# Antibody Fv variants against a DUF6894 family protein

The target is a DUF6894 family protein from Sphingomonadales.

Target sequence: MPRYFFHLYDDIVLHDEEGIELPDIAAARDEAVRAAREMACQEVQNGKLSLHHRIEVEDEQNRPVLTLPFKAAFAVEDKSAG

Starting Fv, numbered sequentially along each chain: VH: QVQLVESGGGLVKPGGSLRLSCAASGFTLREQAVNWVRQAPGKGLEWVGRIRSKKYGGTTDHAAPVKGRFAISRDDSENTLYLQMNSLKTEDTAVYYCTTYLREETSWEIRYIEVWGQGTMVTVSS VL: DIQMTQSPSSLSASVGDRVTITCRAGQSIDYVVNWYQQKPGKAPKLLIYADSNLASGVPSRFSGSGSGTDFTLTISSLQREDFATYYCQQLSSDDSFGGGTKVEIK

Modelled complex:
Amino acid sequence: MPRYFFHLYDDIVLHDEEGIELPDIAAARDEAVRAAREMACQEVQNGKLSLHHRIEVEDEQNRPVLTLPFKAAFAVEDKSAG
Amino acid sequence: QVQLVESGGGLVKPGGSLRLSCAASGFTLREQAVNWVRQAPGKGLEWVGRIRSKKYGGTTDHAAPVKGRFAISRDDSENTLYLQMNSLKTEDTAVYYCTTYLREETSWEIRYIEVWGQGTMVTVSS
Amino acid sequence: DIQMTQSPSSLSASVGDRVTITCRAGQSIDYVVNWYQQKPGKAPKLLIYADSNLASGVPSRFSGSGSGTDFTLTISSLQREDFATYYCQQLSSDDSFGGGTKVEIK
């Protein structure tokens, strides 16, 4: 089963040195979304949200296979209030 | 500057053997997976095989047409890897390239560099 | 394993034309696709990685798109330096390439 690595790029870089065995790129994309949502929740708890932070996913050969910015992991709705 | 250089190509008869080298400069091969890709004259690119980094067990994969005949190894002290080609066939005639991915990054930027050698020509002919 | 069928095998176009090259997998693939440019006598050069991402130093007239079985490389306004052969590659256990598309400029 392929192994994918999920590196977090925000104000600092956190490398995933262990990786996760996942069946395919679709599963890797789902994991990147889950990770981005979790990190975004932590940012919100600290009073801000930086939608330009991102997950960079690599395969075992260090080949880039996916870039997931936090803004792509969820929808933001801002409906006007009167 | 980062570079891969293949060597060891030449003319060999069918059934013969040849060992190609892929030497790296400007970076360390130990932590890299490396692929061999070949191109027959006037034809397209064909993946031949790979060797994984030592971190991932140093295991190898080979394309079906060469499995059992070709073997990939590395010598990390020489910053070089090898493609041993046995039981060569006329269909193995090609330019052979080695290639790898490098990740260069700062605290705020990541850049991927795909490195290819210039290739070495192997001709298998009676 | 999954073969990548690349089309057309060759084409001729004028400077400024929009050029489209396609690769089709024999079944829906769960892998990403890279695109390469190769000029005569030289090693291939990465243009597009992971379906749609532009490699460093590659002009913005190149773009990639697609998913599932069909993947496309587009050159929005062909330039004289774009005379080359283009290859797709699936990033799988066997990293297979498409058959190539030779682009000739009229």

All structures and binding outcomes here were computed, and none was measured.

## CDR-H3 and the target's strands

With heavy-chain Arg111Pro in place, the target was predicted to be engaged better than by the starting design. Arg111 had made no steady contact, whereas proline packed against the target's Tyr9 and Glu56. Heavy-chain Trp108 also settled onto the target's Tyr9 and His52, although some contacts went, including the salt bridge from heavy-chain Lys55 to target Glu17. Proline restricts the backbone and may have held CDR-H3 in a shape that suited this surface. The variant became the baseline.

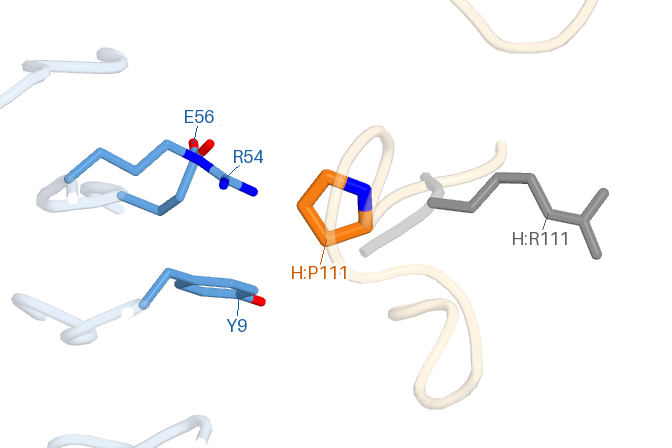
Heavy-chain Arg111Pro beside target Tyr9, Arg54 and Glu56, with the old side chain gray, the new one orange and target residues blue. Dashes in these pictures mark polar contacts in a single prediction; some don't hold up in repeat predictions, and the text doesn't count them.

Given heavy-chain Tyr101Ile and Trp108Asp, the binder was predicted to bind less readily than the baseline. Isoleucine kept Tyr101's contact with target Pro64 but traded Arg63 for Asn62. Trp108 had lain against the target's Tyr9, His52 and Arg54, with hydrogen bonds to Asp10 and Arg54, while aspartate only grazed Arg54. Losing that broad ring was a plausible cause, but the edits were not separated. Neither was kept.

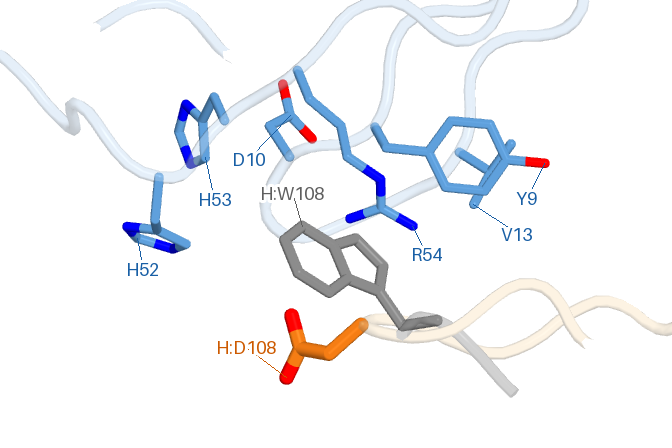
Heavy-chain Trp108Asp with target Tyr9, Asp10, Val13, His52, His53 and Arg54.

The variant with heavy-chain Arg103Asp and light-chain Val32Leu had a far looser predicted grip, and was dropped. It could not be placed reliably on the target, so only the old contacts offered clues. Arg103 had engaged the target's His7 and His15 and paired with Glu58, which an aspartate would be expected to repel. Val32 had rested on target Ile25 and Val65, where leucine may have been too large.

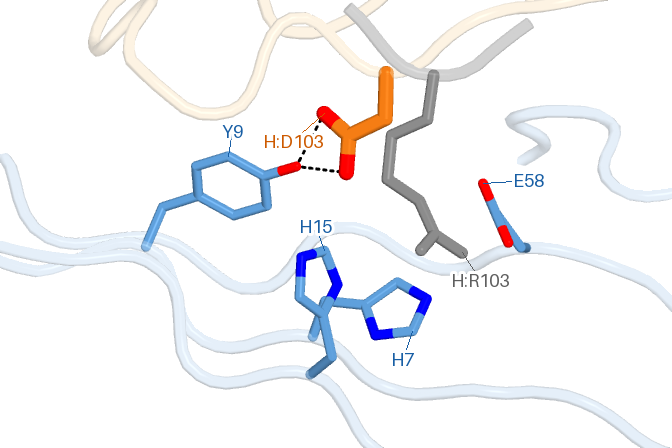
Heavy-chain Arg103Asp with target His7, Tyr9, His15 and Glu58.

## The target's Gln61 loop and nearby helix

The sequence containing heavy-chain Asn35Ser bound about as tightly as the baseline in the prediction. The shorter serine gave up this CDR-H1 position's hydrogen bond to target Gln61 and found no other partner, suggesting that the bond contributed little. Asn35 stayed.

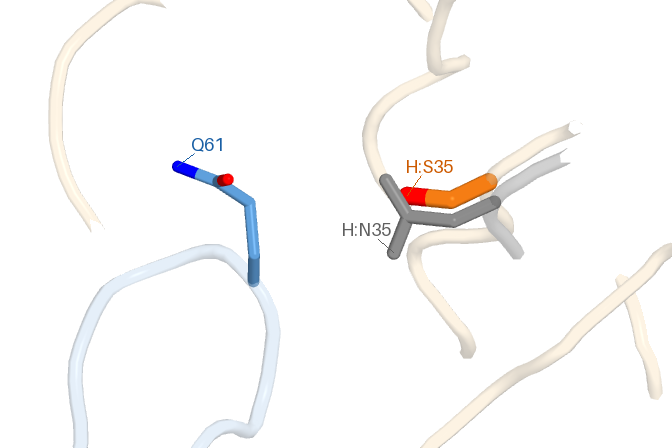
Heavy-chain Asn35Ser beside target Gln61.

Set against the baseline, the light-chain Asp30Glu variant was computed to bind about the same. Aspartate in CDR-L1 had brushed the target's helical Ile25 and Ala26, and glutamate brushed only Ile25. The longer side chain kept the charge and remained peripheral. The baseline did not change.

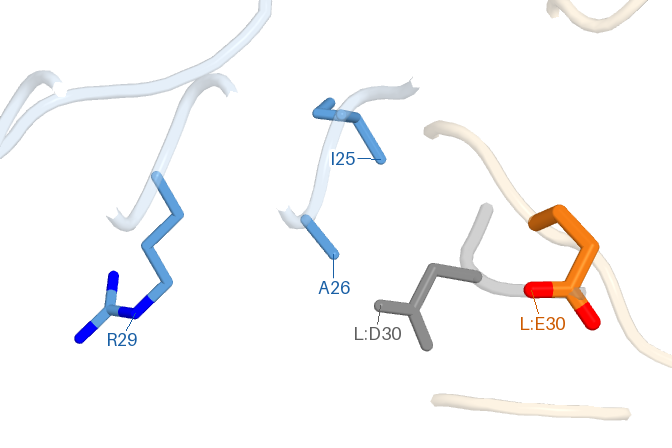
Light-chain Asp30Glu near target Ile25, Ala26 and Arg29.

With heavy-chain Tyr101His, predicted engagement was about as good as the baseline's. The smaller ring still lay against target Arg63 but lost Pro64. A flat side chain on the arginine appeared sufficient to hold the level, and tyrosine was retained.

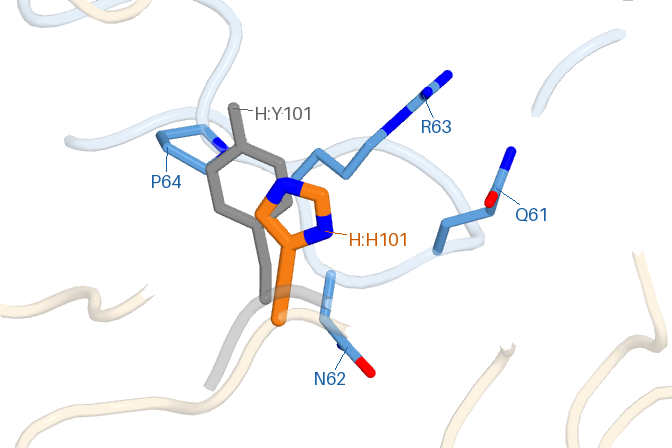
Heavy-chain Tyr101His with target Gln61, Asn62, Arg63 and Pro64.

Carrying light-chain Asp51Lys, the binder was expected to bind less readily. Neither residue at this CDR-L2 position touched the target steadily, and light-chain Leu91 even gained a backbone hydrogen bond to target Arg63, so the contacts did not explain the loss. A positive charge near target Arg29 may have been unfavorable. Asp51 stayed.

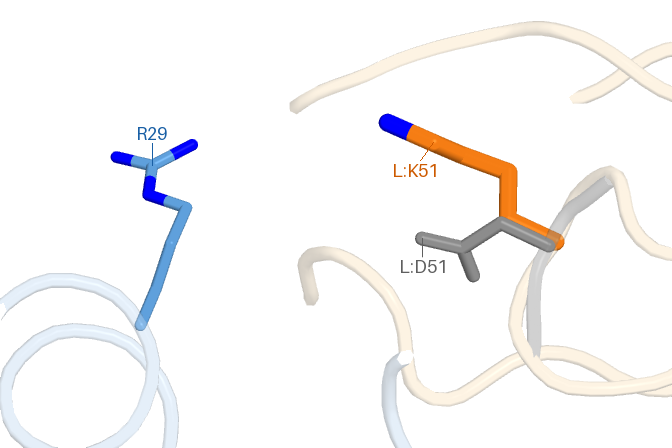
Light-chain Asp51Lys near target Arg29.

The modelled grip of the heavy-chain Tyr56Trp and Tyr101Asp variant was far looser than the baseline's, and no dependable arrangement of the complex emerged. Tyr56, in CDR-H2, had packed against target Phe5 and Glu60, and Tyr101 against Arg63 and Pro64. Tryptophan may have crowded the first site, or aspartate may have covered the second poorly despite the neighboring positive charge. Both edits were discarded.

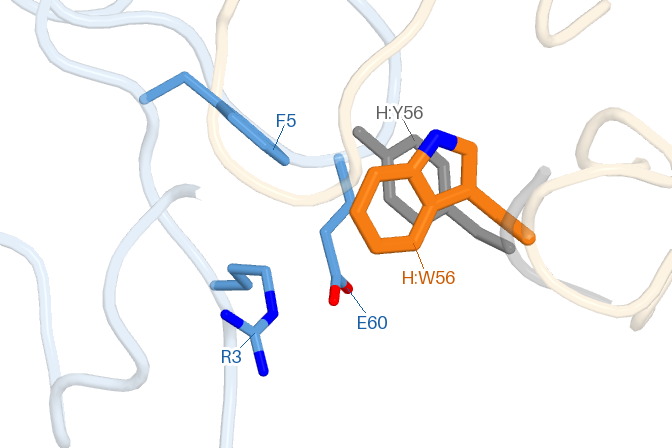
Heavy-chain Tyr56Trp, laid onto the earlier design's pose, with target Arg3, Phe5 and Glu60.

## The CDR-H3 side chains and their partners

The sequence containing heavy-chain Trp108Tyr and light-chain Asp30Glu was predicted to bind more tightly. Tyr108 gave up tryptophan's packing on target His52 and Arg54 but kept the backbone hydrogen bond to Arg54. It lay against the target's Tyr9, Asp10 and Val13 and hydrogen-bonded to the backbone of Tyr9 and Asp10. Glu30, meanwhile, reached a salt bridge with target Arg29.

Asp30Glu alone had been neutral on the same baseline, which pointed to the tyrosine, whose hydroxyl-tipped ring can combine packing with backbone bonding. A joint effect remained possible. Both edits entered the baseline.

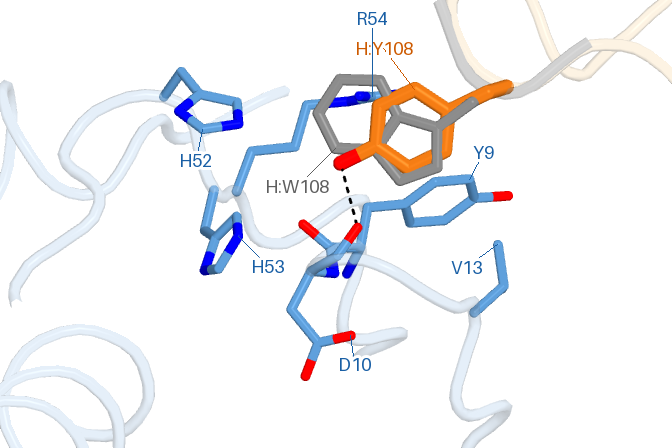
Heavy-chain Trp108Tyr with target Tyr9, Asp10, Val13, His52, His53 and Arg54.

Compared with that baseline, the heavy-chain Arg103Lys variant had weaker predicted binding. Lysine preserved the salt bridge to target Glu58 but lost the hydrogen bond to His7 and the packing on His15. Charge alone was apparently not enough here, since arginine's flat guanidinium group can serve several partners at once. Arg103 stayed.

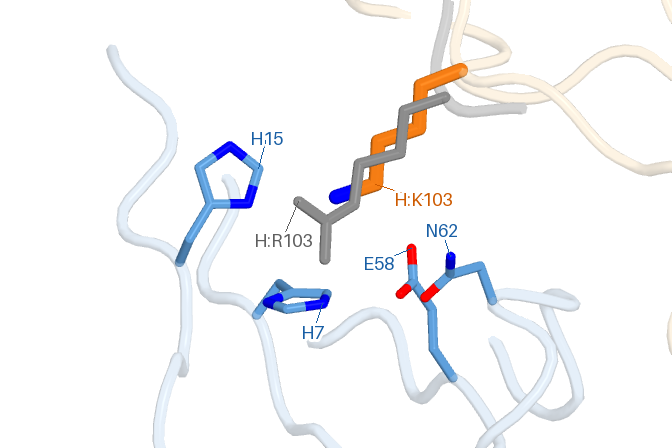
Heavy-chain Arg103Lys with target His7, His15, Glu58 and Asn62.

With heavy-chain Tyr101Trp in place, the target was engaged better in the prediction. Tryptophan met the same target residues as tyrosine, Arg63 and Pro64, presumably covering them more fully with its larger ring. Heavy-chain Arg103 also added a hydrogen bond to target His15 and packing on Glu58, and heavy-chain Tyr112 reached target Glu56. The edit was carried forward.

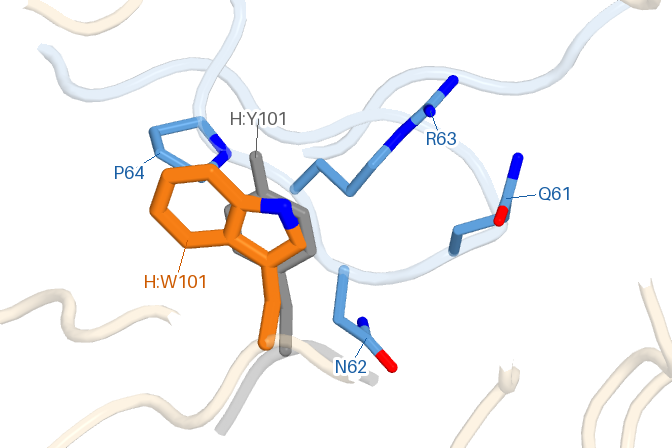
Heavy-chain Tyr101Trp with target Gln61, Asn62, Arg63 and Pro64.

Given heavy-chain Glu109Ile and light-chain Asp95Asn, the binder was predicted to bind far less readily, and it sat differently on the target. Glu109 had only skimmed target Arg54, whereas isoleucine packed against Phe6, Ile20, Glu31 and Ala35. In CDR-L3, the neutral Asn95 lost aspartate's salt bridge to target Arg63. Removing that anchor or adding a hydrophobic side chain could each have prompted the move. Both edits were dropped.

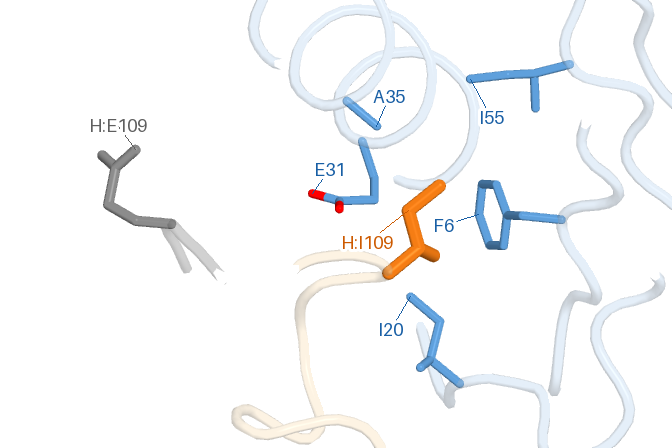
Heavy-chain Glu109Ile, with the old binder laid onto the new pose, among target Phe6, Ile20, Glu31, Ala35 and Ile55.

## Around the target's Arg63, Pro64 and His15

The light-chain Tyr49Lys variant's predicted grip was far looser than the baseline's. Lysine at this framework position still touched target Pro64, but light-chain Asn53 lost its hydrogen bond to target Thr67, and heavy-chain Arg103 its packing on Glu58. A flexible, charged side chain was probably a poor substitute for an aromatic face against proline. Tyr49 stayed.

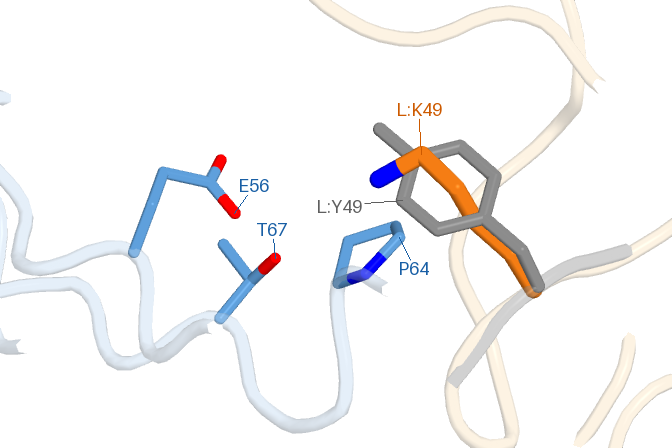
Light-chain Tyr49Lys with target Glu56, Pro64 and Thr67.

The sequence containing heavy-chain Arg50Tyr and Pro111Phe was computed to bind far more loosely. In CDR-H2, Tyr50 kept arginine's packing on target Gln61 but not its hydrogen bond. Phe111 lost proline's contact with target Tyr9, and heavy-chain Tyr108 came away from Tyr9 too. This fitted the idea that proline shaped CDR-H3, although Arg50Tyr may have shared the blame. Neither edit was kept.

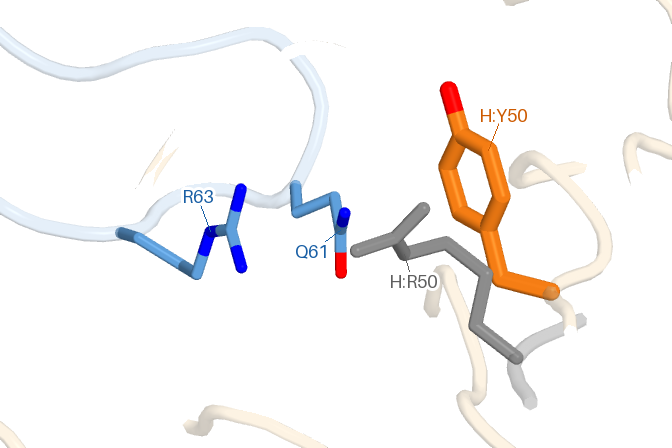
Heavy-chain Arg50Tyr with target Gln61 and Arg63.

Against the baseline, the light-chain Tyr49Asn variant was predicted to bind more weakly. Asparagine stayed on target Pro64 and added a hydrogen bond to its backbone. Heavy-chain Arg103, however, gained a salt bridge to target Glu17 while losing its hydrogen bonds to His7 and His15 and its packing on Glu58. As with lysine, removing the ring appeared to unsettle the wider interface. The edit was set aside.

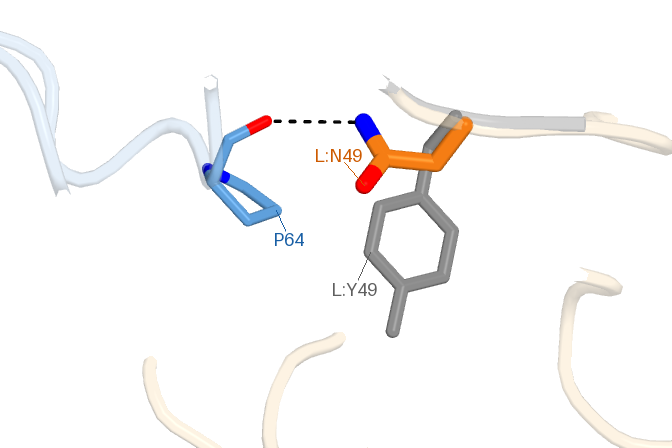
Light-chain Tyr49Asn beside target Pro64.

With light-chain Leu91Ile, modelled engagement roughly matched the baseline's. Both isomers packed against target Arg63, and isoleucine's added backbone hydrogen bond to it brought no evident benefit. Leu91 remained.

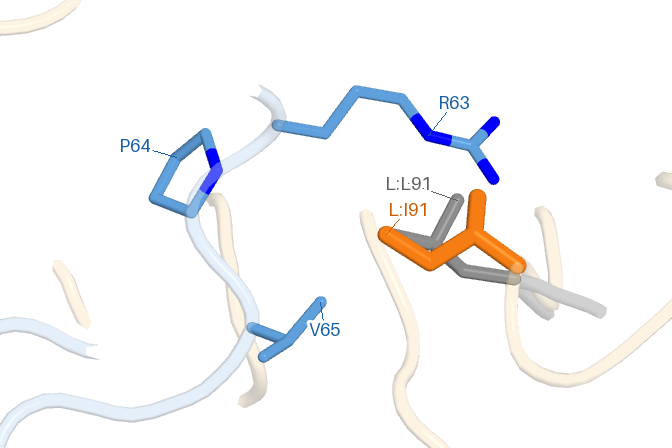
Light-chain Leu91Ile with target Arg63, Pro64 and Val65.

Carrying heavy-chain Glu105Asp, the binder was predicted to bind much as before. Either acid made only glancing contact with target His15, so shortening this CDR-H3 side chain had little to disturb. Glu105 remained.

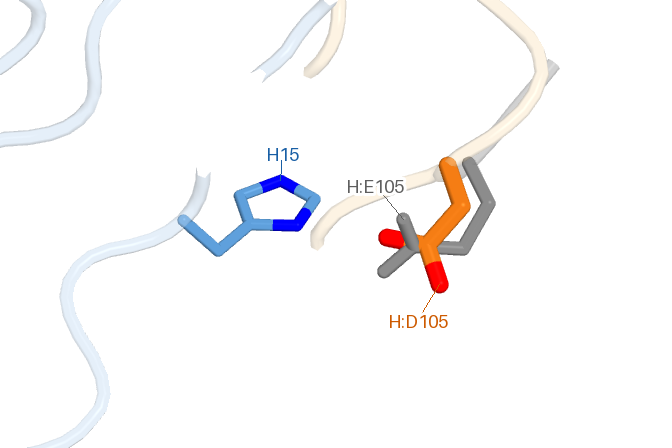
Heavy-chain Glu105Asp near target His15.

## The resulting design and the target's preferences

The best design combined heavy-chain Tyr101Trp, Trp108Tyr and Arg111Pro with light-chain Asp30Glu. It was predicted to bind far better than the starting Fv, with a confidently modelled interface.

Its sequence: VH: QVQLVESGGGLVKPGGSLRLSCAASGFTLREQAVNWVRQAPGKGLEWVGRIRSKKYGGTTDHAAPVKGRFAISRDDSENTLYLQMNSLKTEDTAVYYCTTWLREETSYEIPYIEVWGQGTMVTVSS VL: DIQMTQSPSSLSASVGDRVTITCRAGQSIEYVVNWYQQKPGKAPKLLIYADSNLASGVPSRFSGSGSGTDFTLTISSLQREDFATYYCQQLSSDDSFGGGTKVEIK

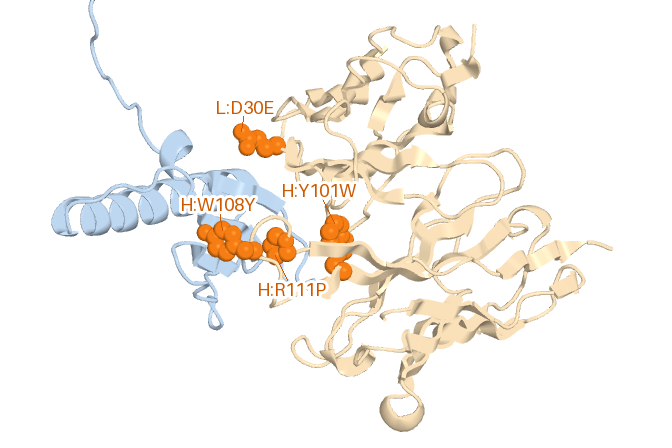
The whole final complex, with the target pale blue, the binder pale orange and side chains that differ from the start as orange spheres.

The predictions favored aromatic cover on the target's Arg63 and Pro64: tryptophan at heavy-chain 101 and tyrosine at light-chain 49. Around target Tyr9 and Asp10, they favored tyrosine at heavy-chain 108 with proline at 111. The target's His7, His15 and Glu58 were best served by arginine at heavy-chain 103.

Other contacts persisted without being tested singly. These included light-chain Asp95 pairing with target Arg63, light-chain Val32 on Ile25 and Val65, and heavy-chain Arg50, Tyr56 and Tyr112 on Gln61, Phe5 and Glu58 respectively. Heavy-chain 35 and 105 and light-chain 30 and 91 tolerated conservative edits.

The predictions argued against lysine at heavy-chain 103 or light-chain 51, and against replacing the light-chain Tyr49 ring with a polar or charged side chain. Aspartate at heavy-chain 101, 103 or 108 also looked risky, though each appeared only in a paired edit. An added hydrogen bond did not by itself improve predicted binding, and the favored variants preserved the existing pose while refining how CDR-H3 fitted it.